Nanobody recognition of a Clostridium DUF6547 family protein

The site on this DUF6547 family protein from Clostridium posed a problem of polar recognition. Its largely helical surface offered carboxylates, amides and hydroxyls, with few hydrocarbon side chains. A binder covering such groups must replace the hydrogen bonds they make with water.

Target sequence: MEKGLLYYKEFIDKLVDMSKSCTDANNIKNGSYPKVAVYQNMNAILEKLSQEERQVLSDSIQSCYSSAVFDVLSYLEWLSCCRNMQISIDGEILSSSTFEGFSDDFIGRSNDWEWPK

Starting nanobody: EVQLLESGGGLVQPGGSLRLSCAASGRTFSIRVMGWFRQAPGKGREFVATIVWFSGSTYYGDSVKGRFTISRDNSKNTAYLQMNSLRAEDTAVYYCAAARRFSPLFRSPEVYDYWGQGTQVTVSS

Co-folded model of the target and the binder:
């Protein structure tokens, strides 16, 4: 039970970290992908954009990236609530109902909401 | 549900400064974007500024760029609008707005989910 809560917090916090690590958004904001053939067309496009245009595109991509994680968690929340789905790590069932639920806990932690004591 | 509470409006002389505050309450962890619009009599709501919570990116309307600065505090529940070098044409009711998702159409009032009551800013000599 204590491990189930610890593993749940780690699960959510890892997803938050993953959702913030959108390489495409960072490359677009910084103005280039790596200088290799597979990115040649994207780099040519980025050279034509102003800094503000890259900033808007980067924010749009980051938002889509984070929203995909949120949408998956919303579905898992429905499965847990309405289809009795359980997630376990190393035999410990995650305590996913203790706080605000998968999706709201993810958004809260993404915005630096502190876990309740 | 999110409620927005504005403060800091008032009367100021041309060239002066004001700082508007917008405090969010309720389900504030769902907010991804906060911004400011203004409305002068007989006109529609004009985009003033917005800040993106997750990136810190800021965007400004052309008429205020260089004079106004939008910021957020470390609590991430309050946005500020520092208005410097105020002019008579800045006179308007200023509205705080917030959205649950970022949109590249952030200059349009229609993409914002929550609105404050507005605070009057009057610039007159």

All structures and outcomes here reflect how a predictive model saw the interface, and none was measured in a laboratory. Residues are numbered sequentially along each chain, without an antibody scheme.

Initially, the binder's CDR2 and CDR3 loops met the helical stretch from target Glu52 to Ser67, while CDR1 reached target Asp104, Gly108 and Asn111. Each step was made on, and compared with, the parent sequence, meaning the best design so far.

1. The edits F29L, R32Q, V52K and R101Y together sharply decreased predicted affinity. In the parent sequence, Phe29 had rested against target Asp104 and Gly108, Val52 had lain against target Asp59, and Arg101 had hydrogen-bonded to target Ser67. The variant could not be placed reliably on the target, and no single edit could be blamed.

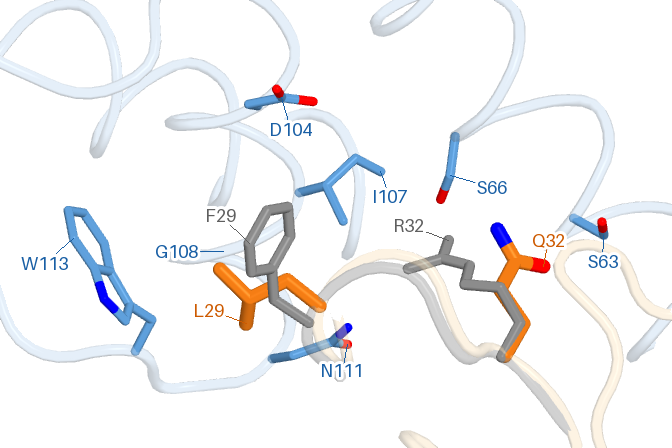
F29L and R32Q overlaid on the parent pose near target Asp104, Ile107 and Asn111, with old side chains gray, new ones orange and target residues blue. The close-ups each come from a single predicted structure, whose polar contacts are dashed; the discussion ignores those that don't recur across predictions.

2. F29Y left predicted affinity essentially unchanged and was not retained. Tyrosine preserved the packing of this CDR1 position and its backbone hydrogen bond to target Asn111, and also reached target Glu100. Elsewhere, binder Asn74 gained a hydrogen bond to target Asp112. The site apparently accommodated the hydroxyl without net benefit.

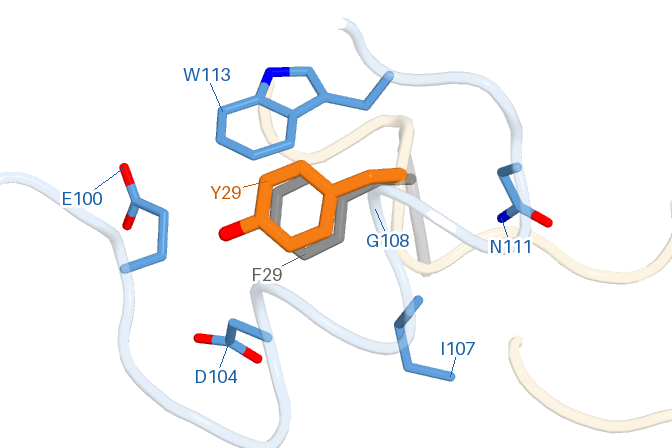
F29Y beside target Glu100, Asp104, Gly108 and Asn111.

3. F102L, in CDR3, was predicted to impair binding severely. The binder's phenyl ring had covered target Asp59 and Ser60, and with leucine no dependable arrangement emerged. Hydrophobicity alone seemed insufficient, perhaps because a broad, flat ring fitted the helix better than a branched chain.

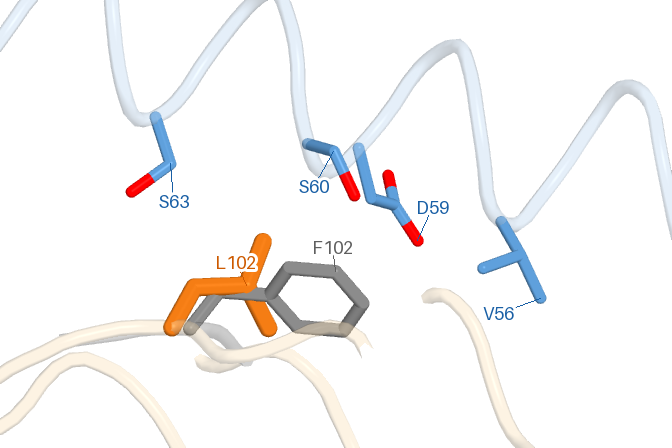
F102L overlaid on the parent pose near target Asp59, Ser60 and Ser63.

4. Y59L, in CDR2, was predicted to destabilize the complex greatly. Binder Tyr59 had lain along target Glu52, Gln55 and Val56, hydrogen-bonding to the backbone of the latter two and to target Asp59. Leucine offered neither ring nor hydroxyl, which may explain why its binding geometry was left uncertain.

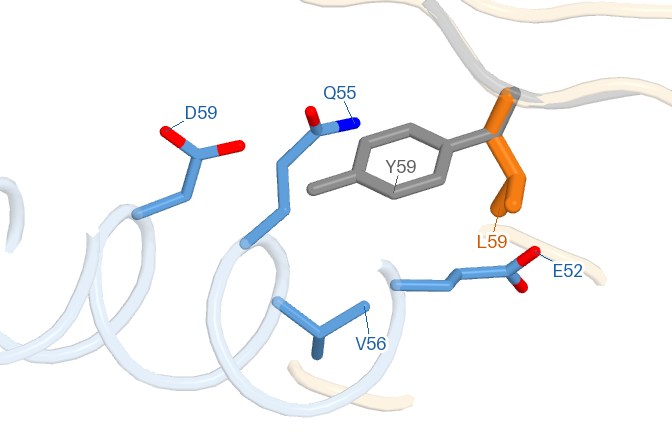
Y59L overlaid on the parent pose near target Glu52, Gln55, Val56 and Asp59.

5. With S57Y, predicted affinity decreased steeply. The small CDR2 serine had fitted against target Gln55 and hydrogen-bonded to target Asp59. Tyrosine carries its hydroxyl much farther from the backbone, so crowding or a lost bond was plausible, although the modelled complex was too uncertain to show either.

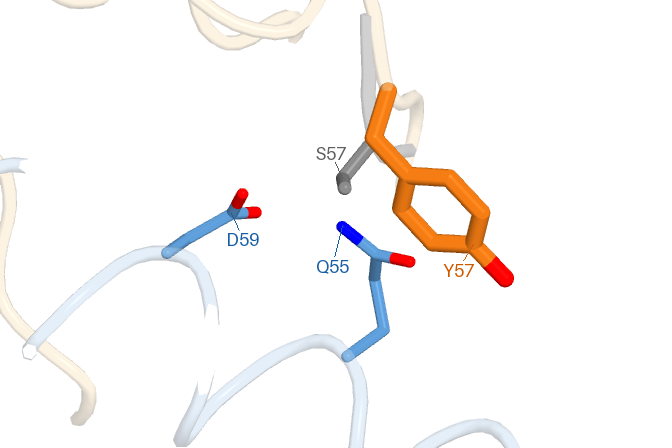
S57Y beside target Gln55 and Asp59.

6. The combination F29H, S55D, F106H and R107F was predicted to impair binding greatly, and yielded no trustworthy structure. Binder Ser55 had hydrogen-bonded to target Asp59, and binder Arg107 had formed a salt bridge with target Glu52. Adding negative charge and removing positive charge probably suited this acidic surface poorly, though both phenylalanine replacements could also have contributed.

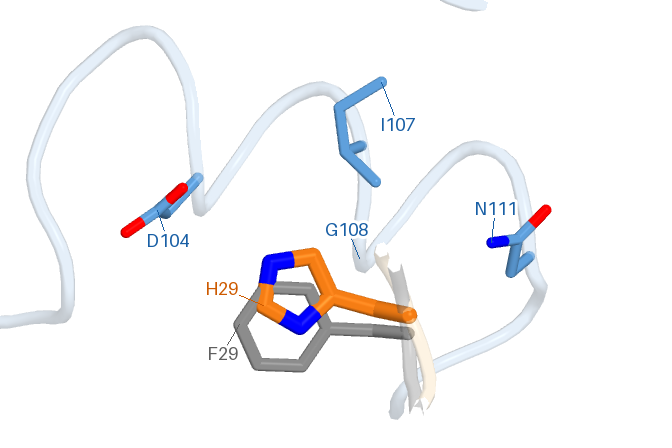
F29H overlaid on the parent pose near target Asp104, Gly108 and Asn111.

7. S30N, S55L, S57A and F106T brought a large decrease in predicted affinity. The edits removed the CDR2 serine hydroxyls that had engaged target Asp59, along with the CDR3 ring that had covered target Val56. Binder Ser30 had only grazed target Ile107. With the variant's placement unresolved, these effects could not be separated.

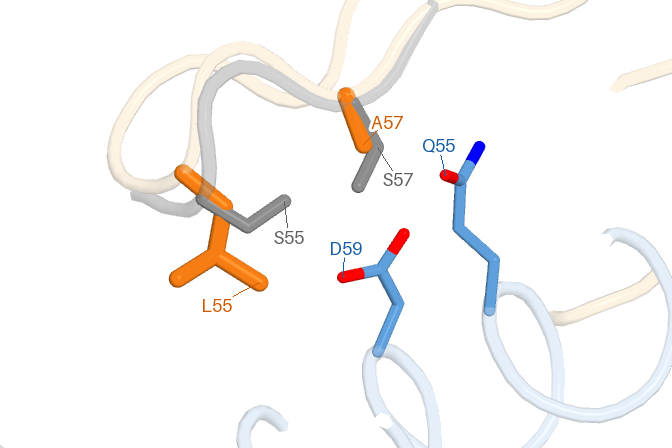
S55L and S57A overlaid on the parent pose near target Gln55 and Asp59.

8. Together, R32K, T58V, F102A and R107S were predicted to destabilize the complex severely, leaving no credible binding mode. Losing the ring of binder Phe102 may have sufficed, given step 3, but the arginine paired with target Glu52 was also removed. Binder Thr58 had bonded to target Gln55 through its backbone, which valine could in principle still do.

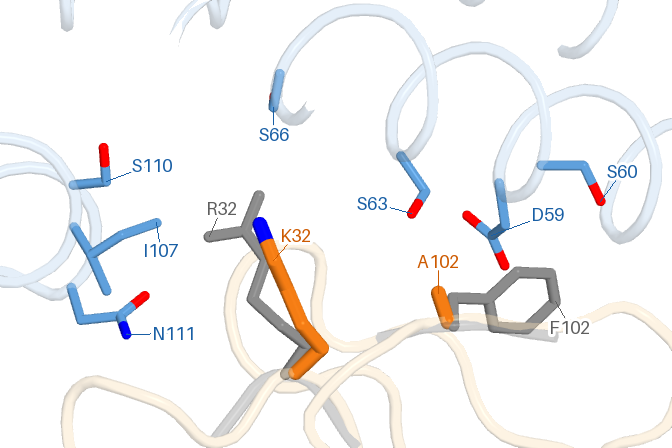
F102A and R32K overlaid on the parent pose near target Asp59, Ser60, Ser66 and Ile107.

9. F29D decreased predicted affinity drastically. It put a carboxylate where the binder's ring had met target Asp104 and Gly108, and the complex became poorly defined. Since tyrosine had been tolerated, lost aromatic packing and charge repulsion were both reasonable explanations.

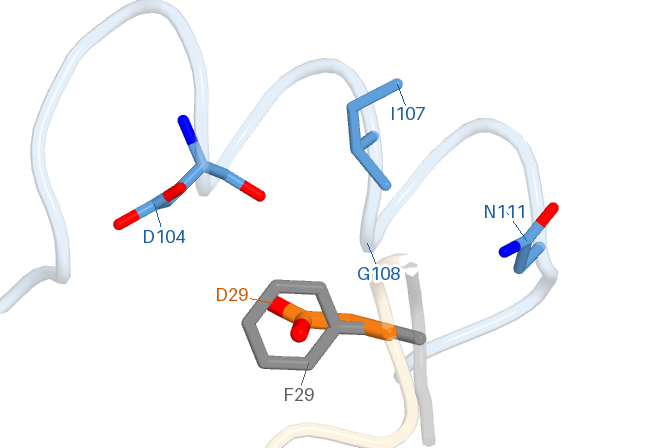
F29D beside target Asp104, Ile107, Gly108 and Asn111.

10. F54Q was predicted to impair binding. Binder Phe54, in CDR2, had spanned target Asp59, Gln62 and Ser63, and the glutamine variant could not be positioned with confidence. Even these polar residues seemed better matched by a rigid ring than by a flexible amide. The starting design remained the parent sequence.

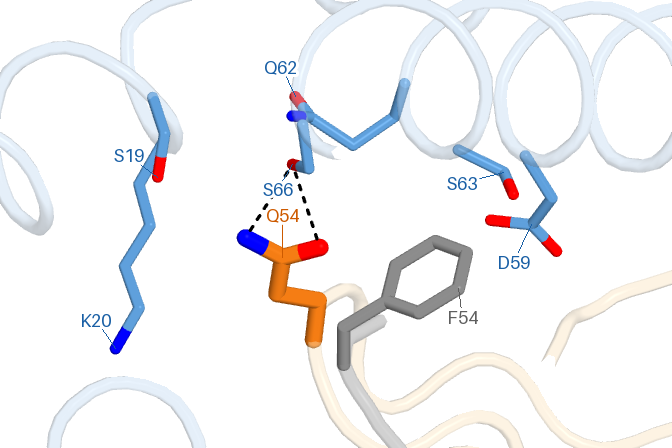
F54Q beside target Asp59, Gln62 and Ser63.

11. R32S greatly increased predicted affinity, and the variant became the parent sequence. The CDR1 arginine had merely brushed target Ser66 and Ile107, whereas serine hydrogen-bonded to target Asn111. A smaller, neutral polar group probably fitted here better than a long cation. Binder Asn74 also bonded to target Asp112, but that contact had appeared without benefit in step 2.

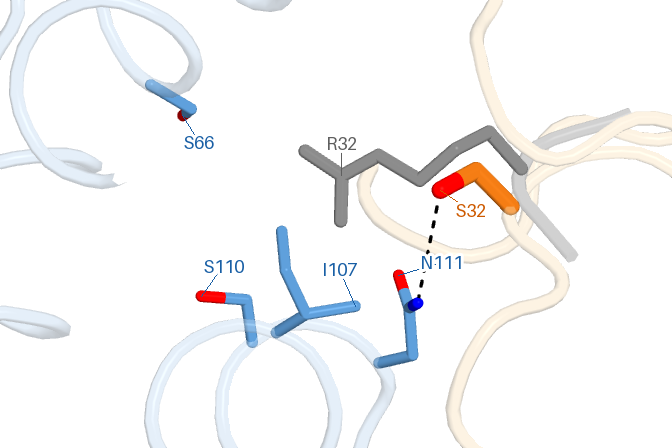
R32S beside target Ser66, Ile107, Ser110 and Asn111.

12. S30I, S32Q, W53R and R101K were jointly predicted to improve binding, and all were carried forward. Binder Gln32 kept the hydrogen bond to target Asn111. In CDR2, Arg53 lay against that same residue, as tryptophan had, and added a hydrogen bond to its backbone. Binder Ile30 made only glancing contact, and Lys101 gave up the bond to target Ser67. Elsewhere, the backbone of binder Phe102 gained a hydrogen bond to target Ser63, while binder Asn74 lost its bond to target Asp112. Closer engagement of target Asn111 may have helped, but no edit was isolated.

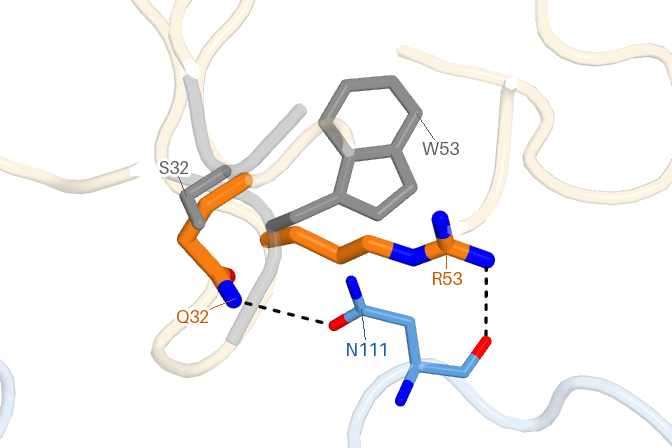
W53R and S32Q beside target Asn111.

13. With R27D, F54L, T58I and F106L, predicted affinity decreased sharply. Binder Arg27, in CDR1, had formed salt bridges with target Glu100 and Asp104, so reversing its charge presumably introduced repulsion. Leucines also replaced the rings lying against target Gln62 and Val56. No reliable structure was available to distinguish these costs.

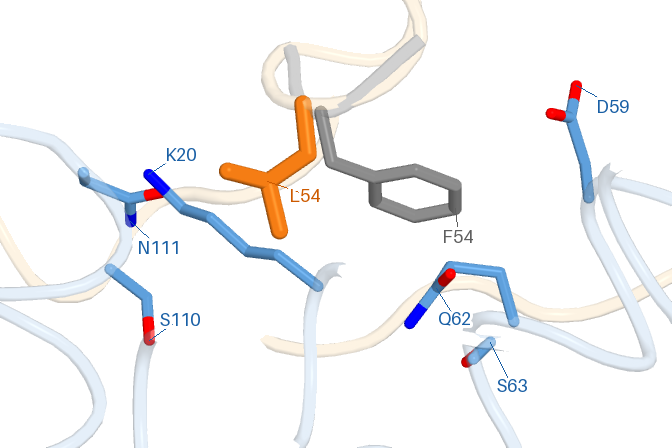
F54L overlaid on the parent pose near target Asp59, Gln62 and Ser63.

14. R27N, Q32Y, R53N and F54N were predicted to destabilize the complex greatly. Binder Asn27 found no lasting partner, and Asn54 only skimmed target Lys20 in place of the former ring packing. Binder Tyr32 lay against target Ser63 instead of bonding to target Asn111, although Asn53 still hydrogen-bonded to the latter. The bond from binder Asn74 to target Asp112 returned, but the combined losses apparently outweighed it.

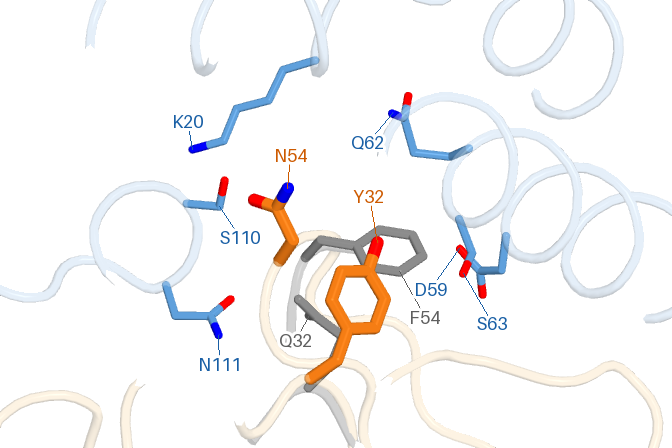
F54N and Q32Y near target Lys20, Asp59, Ser63 and Asn111.

15. The set I30S, Y59K, F102T and P104S was predicted to impair binding severely, leaving the binder's position in doubt. Binder Ile30 and Pro104 had made only marginal contact. Removal of binder Tyr59 and Phe102 from around target Asp59 was the likelier cause, since each had been sensitive to replacement alone.

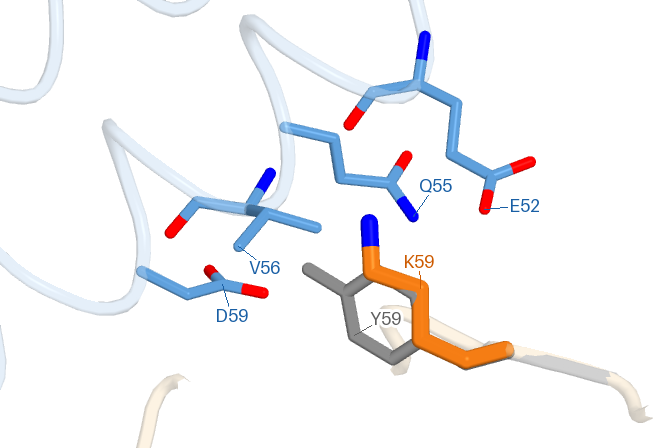
Y59K overlaid on the parent pose near target Gln55, Val56 and Asp59.

16. Y59W decreased predicted affinity. Tryptophan covered target Glu52, Gln55 and Val56 but lacked tyrosine's hydrogen bonds to the target's backbone and Asp59. Binder Ser57 gained a hydrogen bond to target Gln55 as Thr58 lost its own, and framework Lys65 lost its salt bridge to target Glu52. This position seemed to need the phenol's shape and hydroxyl as well as aromatic surface.

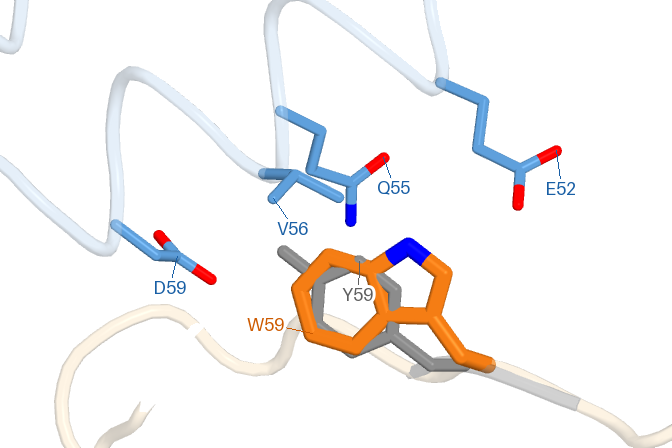
Y59W beside target Glu52, Gln55, Val56 and Asp59.

17. R53K, Y59R, P104G and F106H were predicted to destabilize the complex strongly, and gave no convincing binding geometry. Binder Tyr59 and Phe106 had both rested on target Val56, and their more polar replacements probably suited it poorly. Altered bonding to target Asn111, or a CDR3 loosened by glycine, could also have contributed.

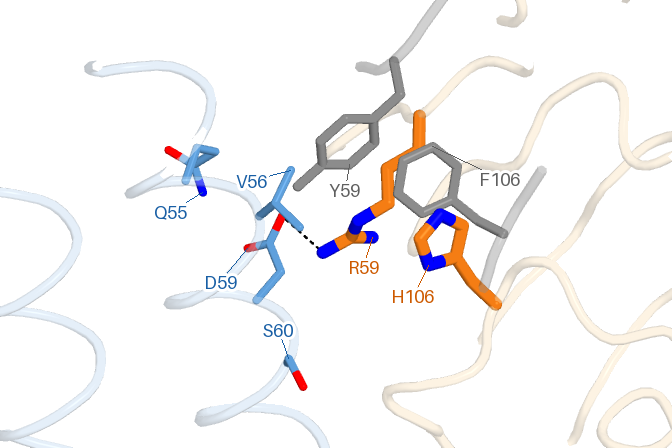
Y59R and F106H near target Gln55, Val56, Asp59 and Ser60.

The best design came from step 12 and differed from the start by S30I, R32Q, W53R and R101K. Its predicted affinity was much greater than that of the starting nanobody, although its interface was modelled with only moderate confidence.

Final nanobody: EVQLLESGGGLVQPGGSLRLSCAASGRTFIIQVMGWFRQAPGKGREFVATIVRFSGSTYYGDSVKGRFTISRDNSKNTAYLQMNSLRAEDTAVYYCAAARKFSPLFRSPEVYDYWGQGTQVTVSS

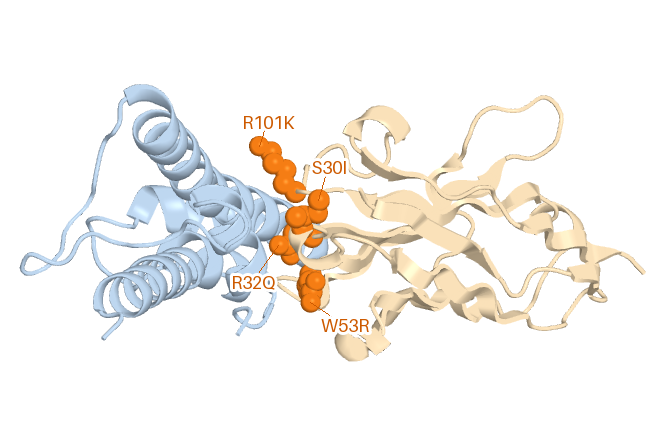
The final complex, with the target pale blue, the binder pale orange and side chains that differ from the start as orange spheres.

The predictions favored aromatic side chains against this polar target: phenylalanine at binder positions 54 and 102, phenylalanine or tyrosine at 29, and specifically tyrosine at 59. That tyrosine joined the small binder residues Ser55 and Ser57 in hydrogen-bonding to target Asp59. Near target Asn111, the clearest gain came from serine at binder position 32, while glutamine there and arginine at 53 were favored as part of a group.

The favored design also kept binder Arg27, Lys65 and Arg107 opposite target carboxylates, and binder Phe106 over target Val56, although none was tested alone. The predictions argued against exchanging the rings at binder positions 29, 54, 59 and 102 for nonaromatic groups, against a bulky residue at 57, and against placing acidic side chains beside the target's own.